Client: A phenylalanine flanked by alanine and aspartate sits in a loop near the end of my target, a bacterial dTDP-4-dehydrorhamnose 3,5-epimerase. The binder is an antibody Fv.

Target: MIKGVMLTPLSIVPVPEGDVLHAIRADSPGFRDFGEAYFSTVGHGRVKAWKRHRRMTLNIVVPVGEILFAIHDDREGSVSRGQTQSVILSRDNYRRLTVAPGLWMGFQGLEEGLNLLLNVADLMHDPAEADRLAPEAIAFDWETT

Starting binder: VH: QVQLQESGPGLVKPSETLSLTCTVSGFSVSKHFLHWVRQAPGKGLEWLGVIDNLGKTYYNTPFTSRLTISVDTSKNQFSLKLSSVTAADTAVYYCARSTLLAFDHWGQGTLVTVSS VL: EIVLTQSPDFQSVTPKEKVTITCRASQSVSILLHWYQQKPDQSPKLLIKHASKLESGIPSRFSGSGSGTDFTLTINSLEAEDAATYYCQQSVMYPYTFGQGTKLEIK

Backbone model:
């Protein structure tokens, strides 16, 4: 287990008019503060990688579709340096993924239709706070097309 | 069609180096994660390590000092070397390919016996 | 490392019956848990990936379920060719690990 990666089970509350998918509360594990929230999509077989936040904590849910996340630890002094941890999220495996600052993250859409994530971050977007690498710069066992 | 085939000596003396080659067809070794898995007679499966599509390796903890996995892209092969073998290394050795983190194709396996 | 414990180690079953094999992980593996079938003197064959996704060409009598730490492989209406050893395997992080195996025999 990479330090700074957490999975929290989430509830889906059935309602006749349409279910309520819980996401995050101020007292939830992994919540630190509210900076911004956004949705991101990824097409079937498409990869968005790699991004590392220097200070931002991510809290991610996938209410529609299915997304494979890869978290890579290259932090100096980390006991898990060189490790990559994998997480699949969907409505059928409904959990919140928390990613601490300093970790590389990428993801790939697995469903033919819409693959949608919500990220609730503790900081507002700041381009100077994030690093990027091409998908090929860190090896991961993505689905090949 | 995807195929993997192990080859190498079936008998290795104690303290020597076990060396196996996996020849693949139907895909390029440079585009997949490639694994070695072994199974001692009558025992379960043991993951030994992987070489990724960038040529970087990760070895299971007990083998970090003895195991080398490498790739030869010109021959579309990857290999295993395990040094300083003992009778405990007697096993069937499998090469395997993974996709989306599952081992979707396996070689037929080759038995290596460590004996004087 | 993540230890996978299967239950039972061995089971003798009658054709046409339902068989359930469990796999318990020492820590969460999300749904990155896969099932393999190994017949005598054969290499393993992938049956189920990502806890519940049936691999192409595998009969629909096989199904998988679970997430986190508790997983189940189910064989509905067992057939004679299903006599084999079954392994679970996690790929959430290195080192990848296998369960100890469950051997099924047909009465």
């Amino acid at each position: 287990m990479i330090k700074g990666v957490m999975l929290t089970p989430l509830s889906i509350v059935p309602v006749p008019e349409g279910d309520v998918l819980h996401a995050i509360r101020a007292d939830s594990p992994g919540f630190r503060d509210f900076g911004e929230a956004y949705f991101s999509t990824v097409g079937h077989g498409r990869v968005k990688a790699w991004k590392r936040h220097r200070r931002m904590t991510l809290n991610i849910v996938v209410p529609v579709g299915e997304i494979l996340f890869a978290i890579h630890d290259d932090r100096e002094g980390s006991v898990s340096r060189g490790q990559t941890q994998s997480v699949i999220l969907s409505r059928d495996n409904y959990r919140r993924l928390t990613v601490a600052p300093g970790l590389w993250m990428g993801f790939q859409g697995l469903e033919e239709g819409l693959n949608l994530l919500l990220n609730v971050a503790d900081l507002m977007h700041d381009p100077a706070e994030a690093d990027r690498l091409a998908p090929e710069a860190i090896a991961f066992d993505w689905e090949t097309t | 069609q995807v195929q993997l085939q192990e080859s190498g000596p079936g008998l290795v003396k104690p303290s020597e180096t076990l060396s196996l080659t996996c020849t693949v067809s139907g895909f390029s070794v440079s585009k997949h994660f490639l694994h070695w898995v072994r199974q001692a007679p009558g025992k379960g499966l043991e993951w030994l390590g992987v070489i990724d599509n960038l040529g970087k390796t990760y070895y299971n903890t007990p083998f970090t000092s003895r195991l080398t996995i490498s790739v030869d892209t010109s021959k579309n092969q990857f290999s295993l070397k395990l040094s300083s073998v003992t009778a405990a290394d007697t096993a069937v050795y499998y090469c395997a390919r993974s996709t989306l983190l599952a081992f979707d194709h396996w070689g037929q396996g080759t038995l290596v016996t460590v004996s004087s | 490392e993540i230890v996978l414990t299967q239950s039972p180690d061995f089971q003798s079953v009658t054709p046409k019956e339902k068989v359930t094999i469990t796999c318990r992980a020492s820590q969460s593996v999300s749904i990155l848990l896969h099932w393999y079938q190994q017949k005598p003197d054969q290499s393993p064959k992938l049956l189920i990936k990502h806890a519940s996704k049936l691999e192409s060409g595998i009969p629909s009598r096989f199904s998988g379920s679970g997430s986190g730490t508790d997983f189940t492989l189910t064989i509905n209406s067992l057939e004679a060719e299903d006599a084999a050893t079954y392994y679970c395997q996690q790929s959430v992080m290195y080192p990848y690990t296998f369960g100890q195996g469950t051997k099924l025999e047909i009465k």

Consultant: That is Phe140. The heavy chain (HC) covers its loop, while the light chain (LC) lies along the strand from Gln83 to Ile88. Binder residues carry HC or LC, target residues have no prefix, and numbering is sequential along each chain. All structures here, and the binding verdicts drawn from them, are computed rather than measured.

Client: Does HC p.Leu54Ile/HC p.Tyr58Leu/LC p.Ser91Arg weaken or strengthen binding?

Consultant: It greatly weakens predicted binding. In the parent sequence, meaning the best design so far, HC Leu54 rests against Ala139, HC Tyr58 hydrogen-bonds to Gln83, and LC Ser91 grazes Ser86. Leucine lacks tyrosine's hydroxyl and arginine may crowd the strand, but no reliable pose emerges to show which matters.

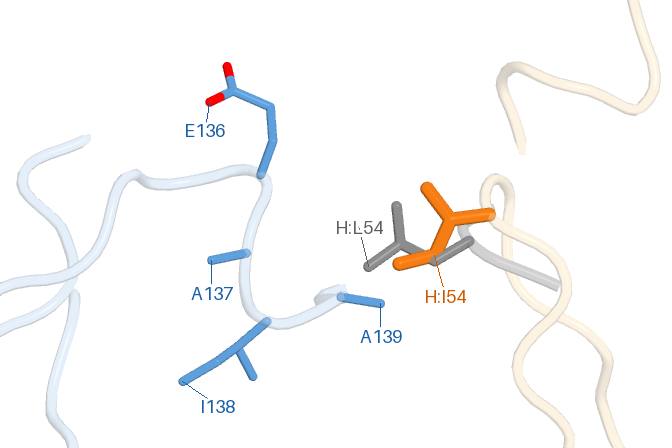
HC p.Leu54Ile overlaid near Ile138 and Ala139, with the old side chain gray, the new one orange and target residues blue. Here and below, any dashes link polar atoms that lie close in one sampled model; the discussion ignores those that don't recur across predictions.

Client: Is LC p.Val92Glu/LC p.Met93His/LC p.Tyr94His likely to gain or lose affinity?

Consultant: It is predicted to lose a great deal. This stretch of CDR-L3 makes backbone hydrogen bonds to Ser86 and Gln83, with LC Met93 against Met1, Gln83 and Gln85. More polar side chains may unsettle that pairing, though the design's placement is uncertain.

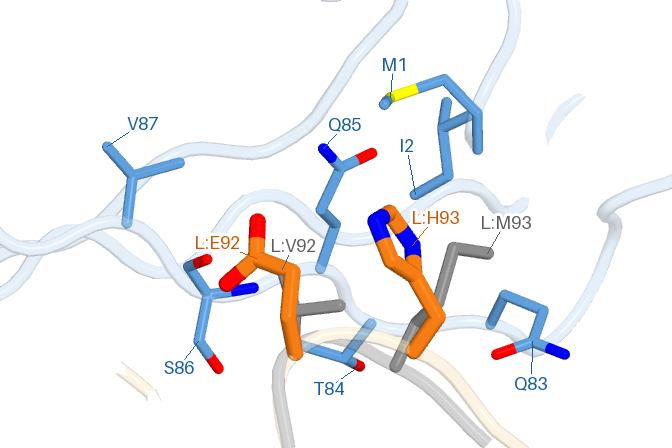
LC p.Val92Glu/LC p.Met93His overlaid beside Met1, Gln85 and Ser86.

Client: Is binding lost with HC p.Leu101Tyr?

Consultant: Yes, modelled binding declines sharply. HC Leu101 in CDR-H3 presses against Phe140 while its backbone bonds to Asp141. Tyrosine may be too bulky there, although no dependable structure confirms it.

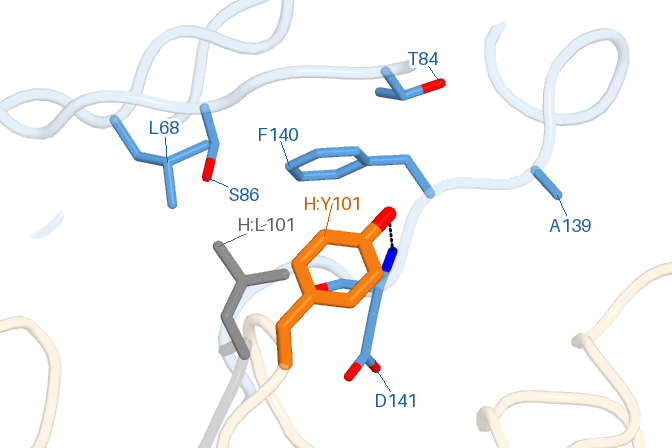
HC p.Leu101Tyr with Leu68, Phe140 and Asp141.

Client: What happens to affinity with HC p.Lys31Thr/HC p.Thr99Arg/LC p.Leu32Tyr?

Consultant: Predicted affinity falls steeply. HC Lys31 and HC Thr99 only brush Thr144 and Asp141, respectively, whereas LC Leu32 sits against Ser86 and Ile88. A ring could crowd that strand, but the swaps come together and the new contacts are unresolved.

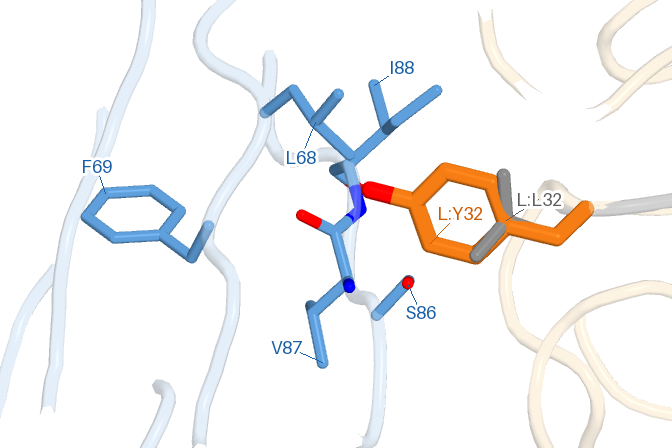
LC p.Leu32Tyr overlaid near Ser86, Val87 and Ile88.

Client: Would HC p.Phe33Tyr/LC p.His50Asn/LC p.Val92Phe disrupt binding?

Consultant: Yes, severe disruption is predicted. HC Phe33 in CDR-H1 lies across Ala139, Phe140 and Asp141, LC His50 touches Ile88, and LC Val92 pairs with the Ser86 backbone. Both halves of the interface change at once, leaving no trustworthy pose.

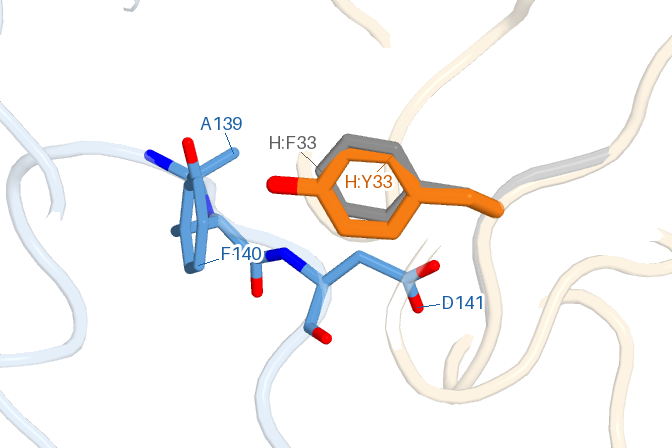
HC p.Phe33Tyr overlaid beside Ala139, Phe140 and Asp141.

Client: What is the net effect of HC p.Leu54Glu?

Consultant: A net loss in computed binding. A nonpolar CDR-H2 side chain against Ala139 becomes a charged one. A carboxylate may suit neither that methyl group nor nearby Glu136, but its position is uncertain.

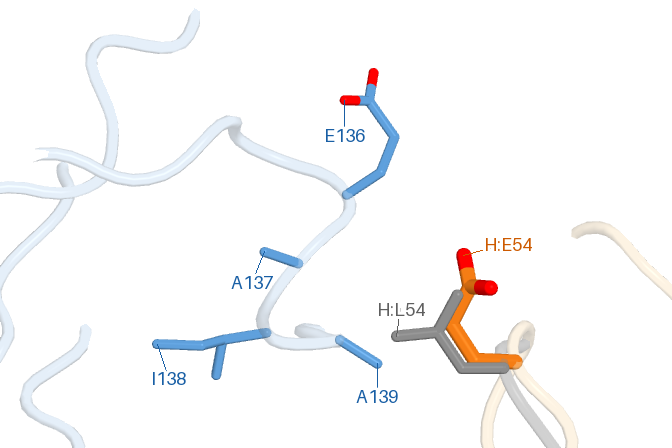
HC p.Leu54Glu with Glu136, Ile138 and Ala139.

Client: Does HC p.Phe33Tyr alone weaken or strengthen binding?

Consultant: It weakens predicted binding drastically. Merely adding a hydroxyl to the ring covering Ala139 to Asp141 leaves the complex without a convincing arrangement. The site seems to prefer a plain ring, and this swap could account for the earlier loss that includes it.

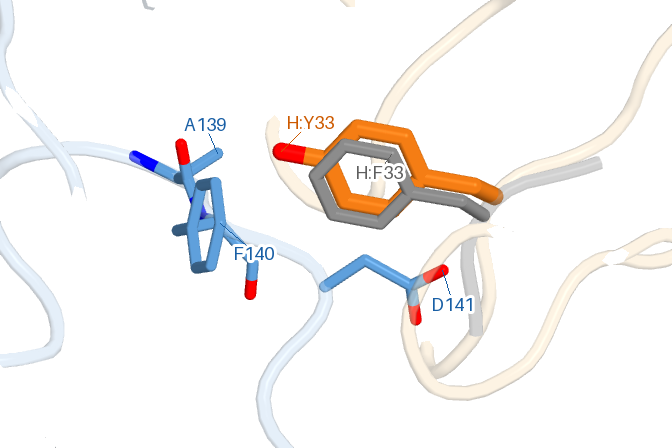
HC p.Phe33Tyr with Ala139, Phe140 and Asp141.

Client: Should HC p.Leu100Tyr/HC p.Leu101Asn/LC p.Tyr94Leu gain or lose affinity?

Consultant: A large loss is expected. HC Leu100 contacts Leu110 and Glu143, HC Leu101 covers Phe140, and the LC Tyr94 backbone bonds to Gln83. Asparagine would offer Phe140 less nonpolar surface, but without a settled pose that is only one possible cause.

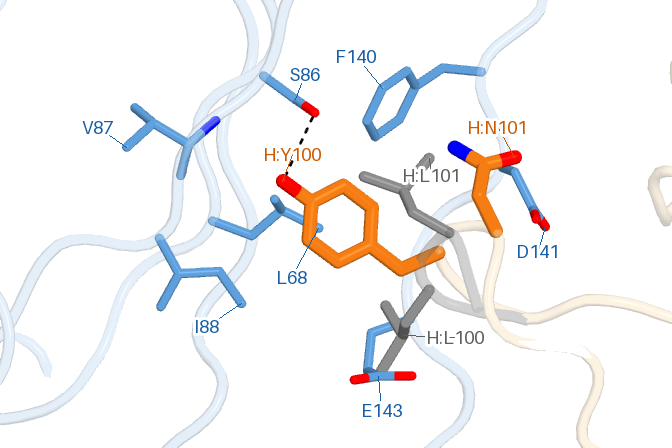
HC p.Leu100Tyr/HC p.Leu101Asn near Phe140, Asp141 and Glu143.

Client: Is binding lost with LC p.Val92Thr?

Consultant: No, a large gain is predicted, and this becomes the parent sequence. Threonine keeps valine's branched shape and the backbone pairing with Ser86, while its hydroxyl also bonds to that residue's backbone, plausibly securing CDR-L3. Elsewhere, LC Gln27 gains a hydrogen bond to the Met1 backbone, while those from HC Tyr58 to Gln83 and LC Ser30 to Asn93 disappear.

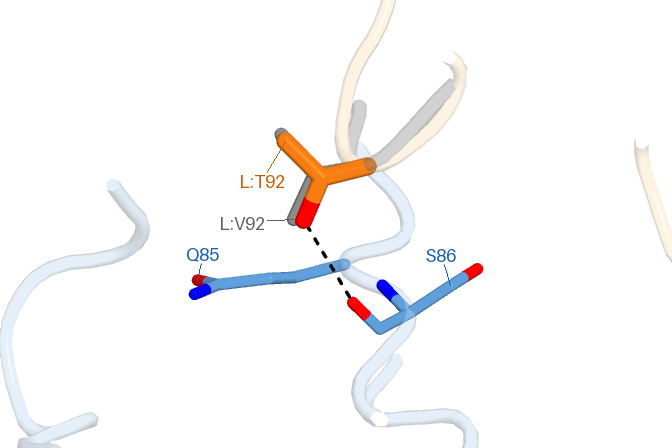
LC p.Val92Thr beside Gln85 and Ser86.

Client: What happens to affinity with HC p.Leu54Tyr/LC p.Ser30Phe/LC p.Ile31Val?

Consultant: Computed affinity falls. HC Tyr54 keeps Ala139 and adds a bond to the Glu136 backbone, while LC Phe30 reaches beyond Val87 to Val5, Leu7 and Gln85. However, the binder shifts: LC Val31 meets Val87 instead of Ile88 and Asn93, and LC Leu32 also leaves Ile88. The new contacts apparently fail to repay those lost.

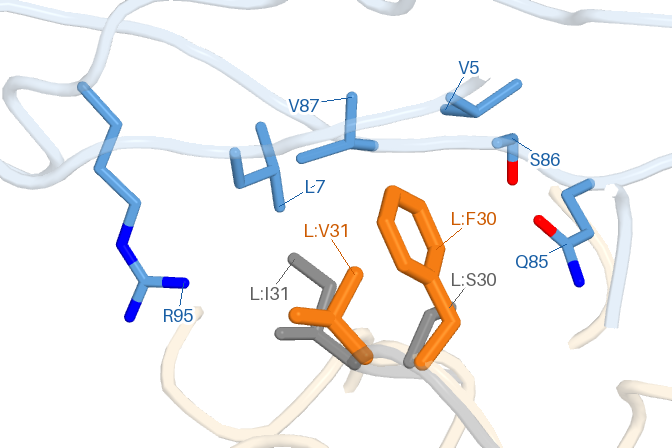
LC p.Ser30Phe/LC p.Ile31Val near Val5, Leu7 and Val87, with the old binder laid onto the new pose.

Client: Would HC p.Phe33Tyr/HC p.Leu54Gly/LC p.Met93Leu disrupt binding?

Consultant: Yes, modelled binding is badly disrupted. HC Gly54 nearly loses touch with Ala139, and LC Leu93 keeps Met1 and Gln85 but drops Gln83. HC Tyr33 retains the ring's packing and even bonds to the Ala139 and Phe140 backbones, so added hydrogen bonds do not guarantee a better design.

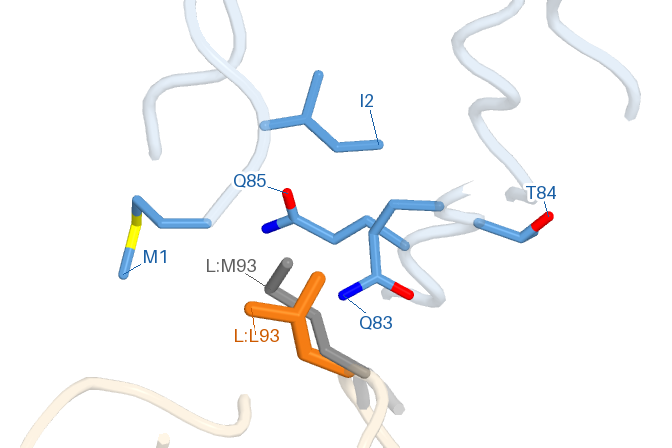
LC p.Met93Leu with Met1, Gln83 and Gln85.

Client: What is the net effect of HC p.Asp52Val/HC p.Tyr58Ser/HC p.Leu101Tyr?

Consultant: A heavy net loss in predicted binding. In the parent sequence, HC Asp52 touches Ala139, HC Tyr58 skims Gln83, and HC Leu101 lies against Phe140 and Asp141. The design cannot be placed reliably. HC p.Leu101Tyr, already costly alone, is a reasonable suspect.

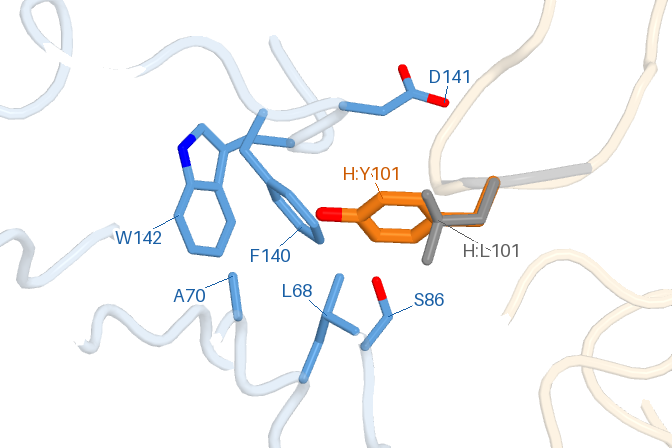
HC p.Leu101Tyr overlaid near Leu68, Phe140 and Trp142.

Client: Does HC p.Asn53Tyr/HC p.Thr99Val/LC p.Met93Ile weaken or strengthen binding?

Consultant: It strengthens predicted binding, and all three swaps join the parent sequence. Where HC Asn53 hardly reaches the loop, tyrosine leans on Ala139 and bonds to the Phe140 backbone. HC Val99 still only grazes Asp141, and LC Ile93 keeps methionine's partners. HC Leu54 adds Ile138 and HC Tyr58 regains its Gln83 bond, though LC Gln27 loses its bond to Met1. The new tyrosine's reach may explain the gain, but no design isolates it.

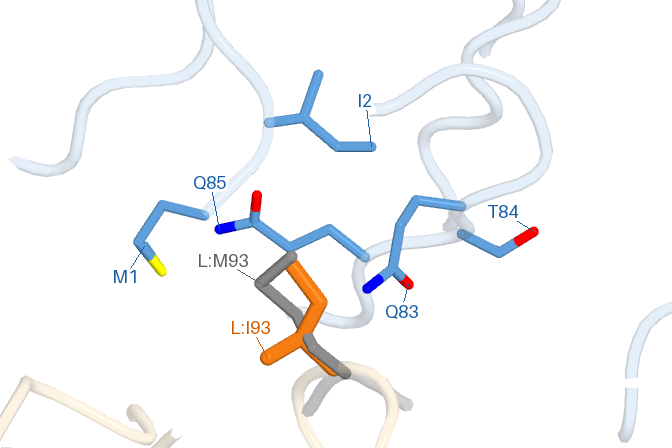
LC p.Met93Ile with Met1, Gln83 and Gln85.

Client: Is HC p.Leu100Arg/LC p.Val29Ile/LC p.Ser30Asn likely to gain or lose affinity?

Consultant: A gain is expected, and these swaps carry forward. HC Arg100 preserves leucine's packing with Leu110 and Glu143 and its backbone bond to Asp141. It gives up Trp142 but adds a salt bridge to Glu143 and a hydrogen bond to Gln108, so a long stem with a positive tip seems suited to this partly nonpolar, partly acidic patch. LC Asn30 trades Val87 for Leu7 and a bond to the Ile88 backbone, which may also help. LC position 29 makes no lasting contact either way.

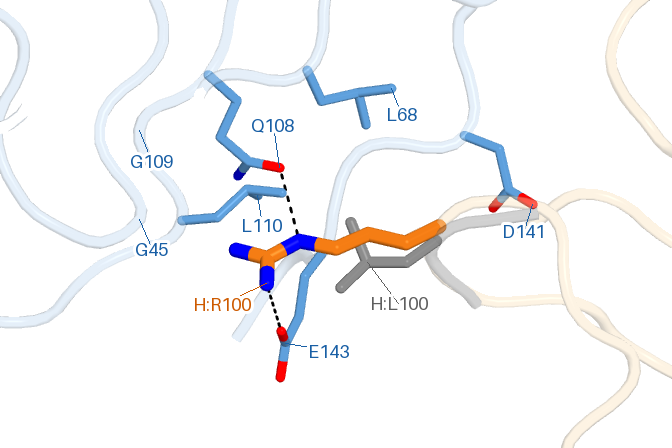
HC p.Leu100Arg with Gln108, Leu110 and Glu143.

Client: Is binding lost with HC p.Tyr58Asp/HC p.Arg100Asn/LC p.Ile93Met?

Consultant: Yes, computed binding declines steeply. The binder shifts, and none of these positions holds a steady contact, so their links to Gln83, Glu143 and Met1 vanish. Since LC Met93 contacts the target in earlier designs, the shortened HC side chains are the likelier causes.

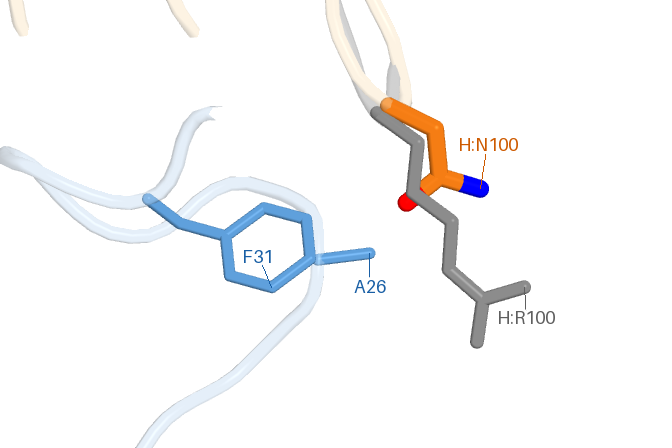
HC p.Arg100Asn near Ala26 and Phe31, with the old binder laid onto the new pose.

Client: Which design comes out best overall?

Consultant: The one carrying HC p.Asn53Tyr/HC p.Thr99Val/HC p.Leu100Arg and LC p.Val29Ile/LC p.Ser30Asn/LC p.Val92Thr/LC p.Met93Ile. Its interface is confidently modelled, and its predicted binding is far better than the start's.

Final binder: VH: QVQLQESGPGLVKPSETLSLTCTVSGFSVSKHFLHWVRQAPGKGLEWLGVIDYLGKTYYNTPFTSRLTISVDTSKNQFSLKLSSVTAADTAVYYCARSVRLAFDHWGQGTLVTVSS VL: EIVLTQSPDFQSVTPKEKVTITCRASQSINILLHWYQQKPDQSPKLLIKHASKLESGIPSRFSGSGSGTDFTLTINSLEAEDAATYYCQQSTIYPYTFGQGTKLEIK

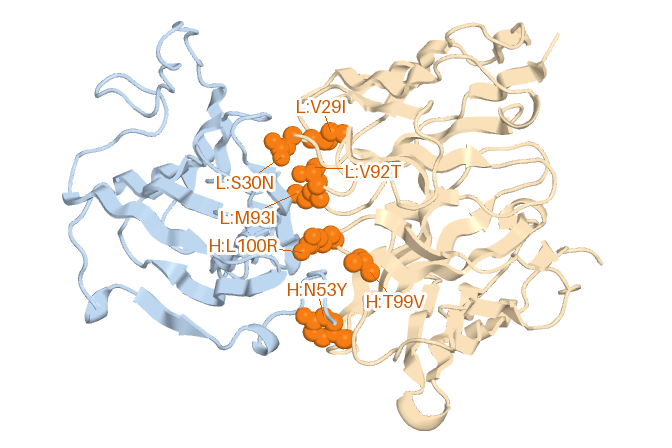
The final complex, with the target pale blue, the binder pale orange and side chains that differ from the start as orange spheres.

Client: So what does this target want from a binder?

Consultant: The predictions favor holding both the strand and the loop. Along the strand, they favor LC Thr92, small with a hydroxyl for the Ser86 backbone, and the only gain traced to a single swap. Around it, aliphatic LC Ile31 and LC Leu32 cover Ile88, while LC Ile93 and HC Tyr58 meet Gln83.

At the Phe140 loop, they favor nonpolar HC Phe33, HC Leu54 and HC Leu101. HC Tyr53 reaching the backbone and positive HC Arg100 facing Glu143 also look useful, though each arrives with other swaps.

They argue against tyrosine at HC 33 or 101 and glutamate at HC 54. Less certainly, they discourage shortening HC 58 and 100 together, or adding bulk to CDR-L1 at the expense of its hold on Ile88.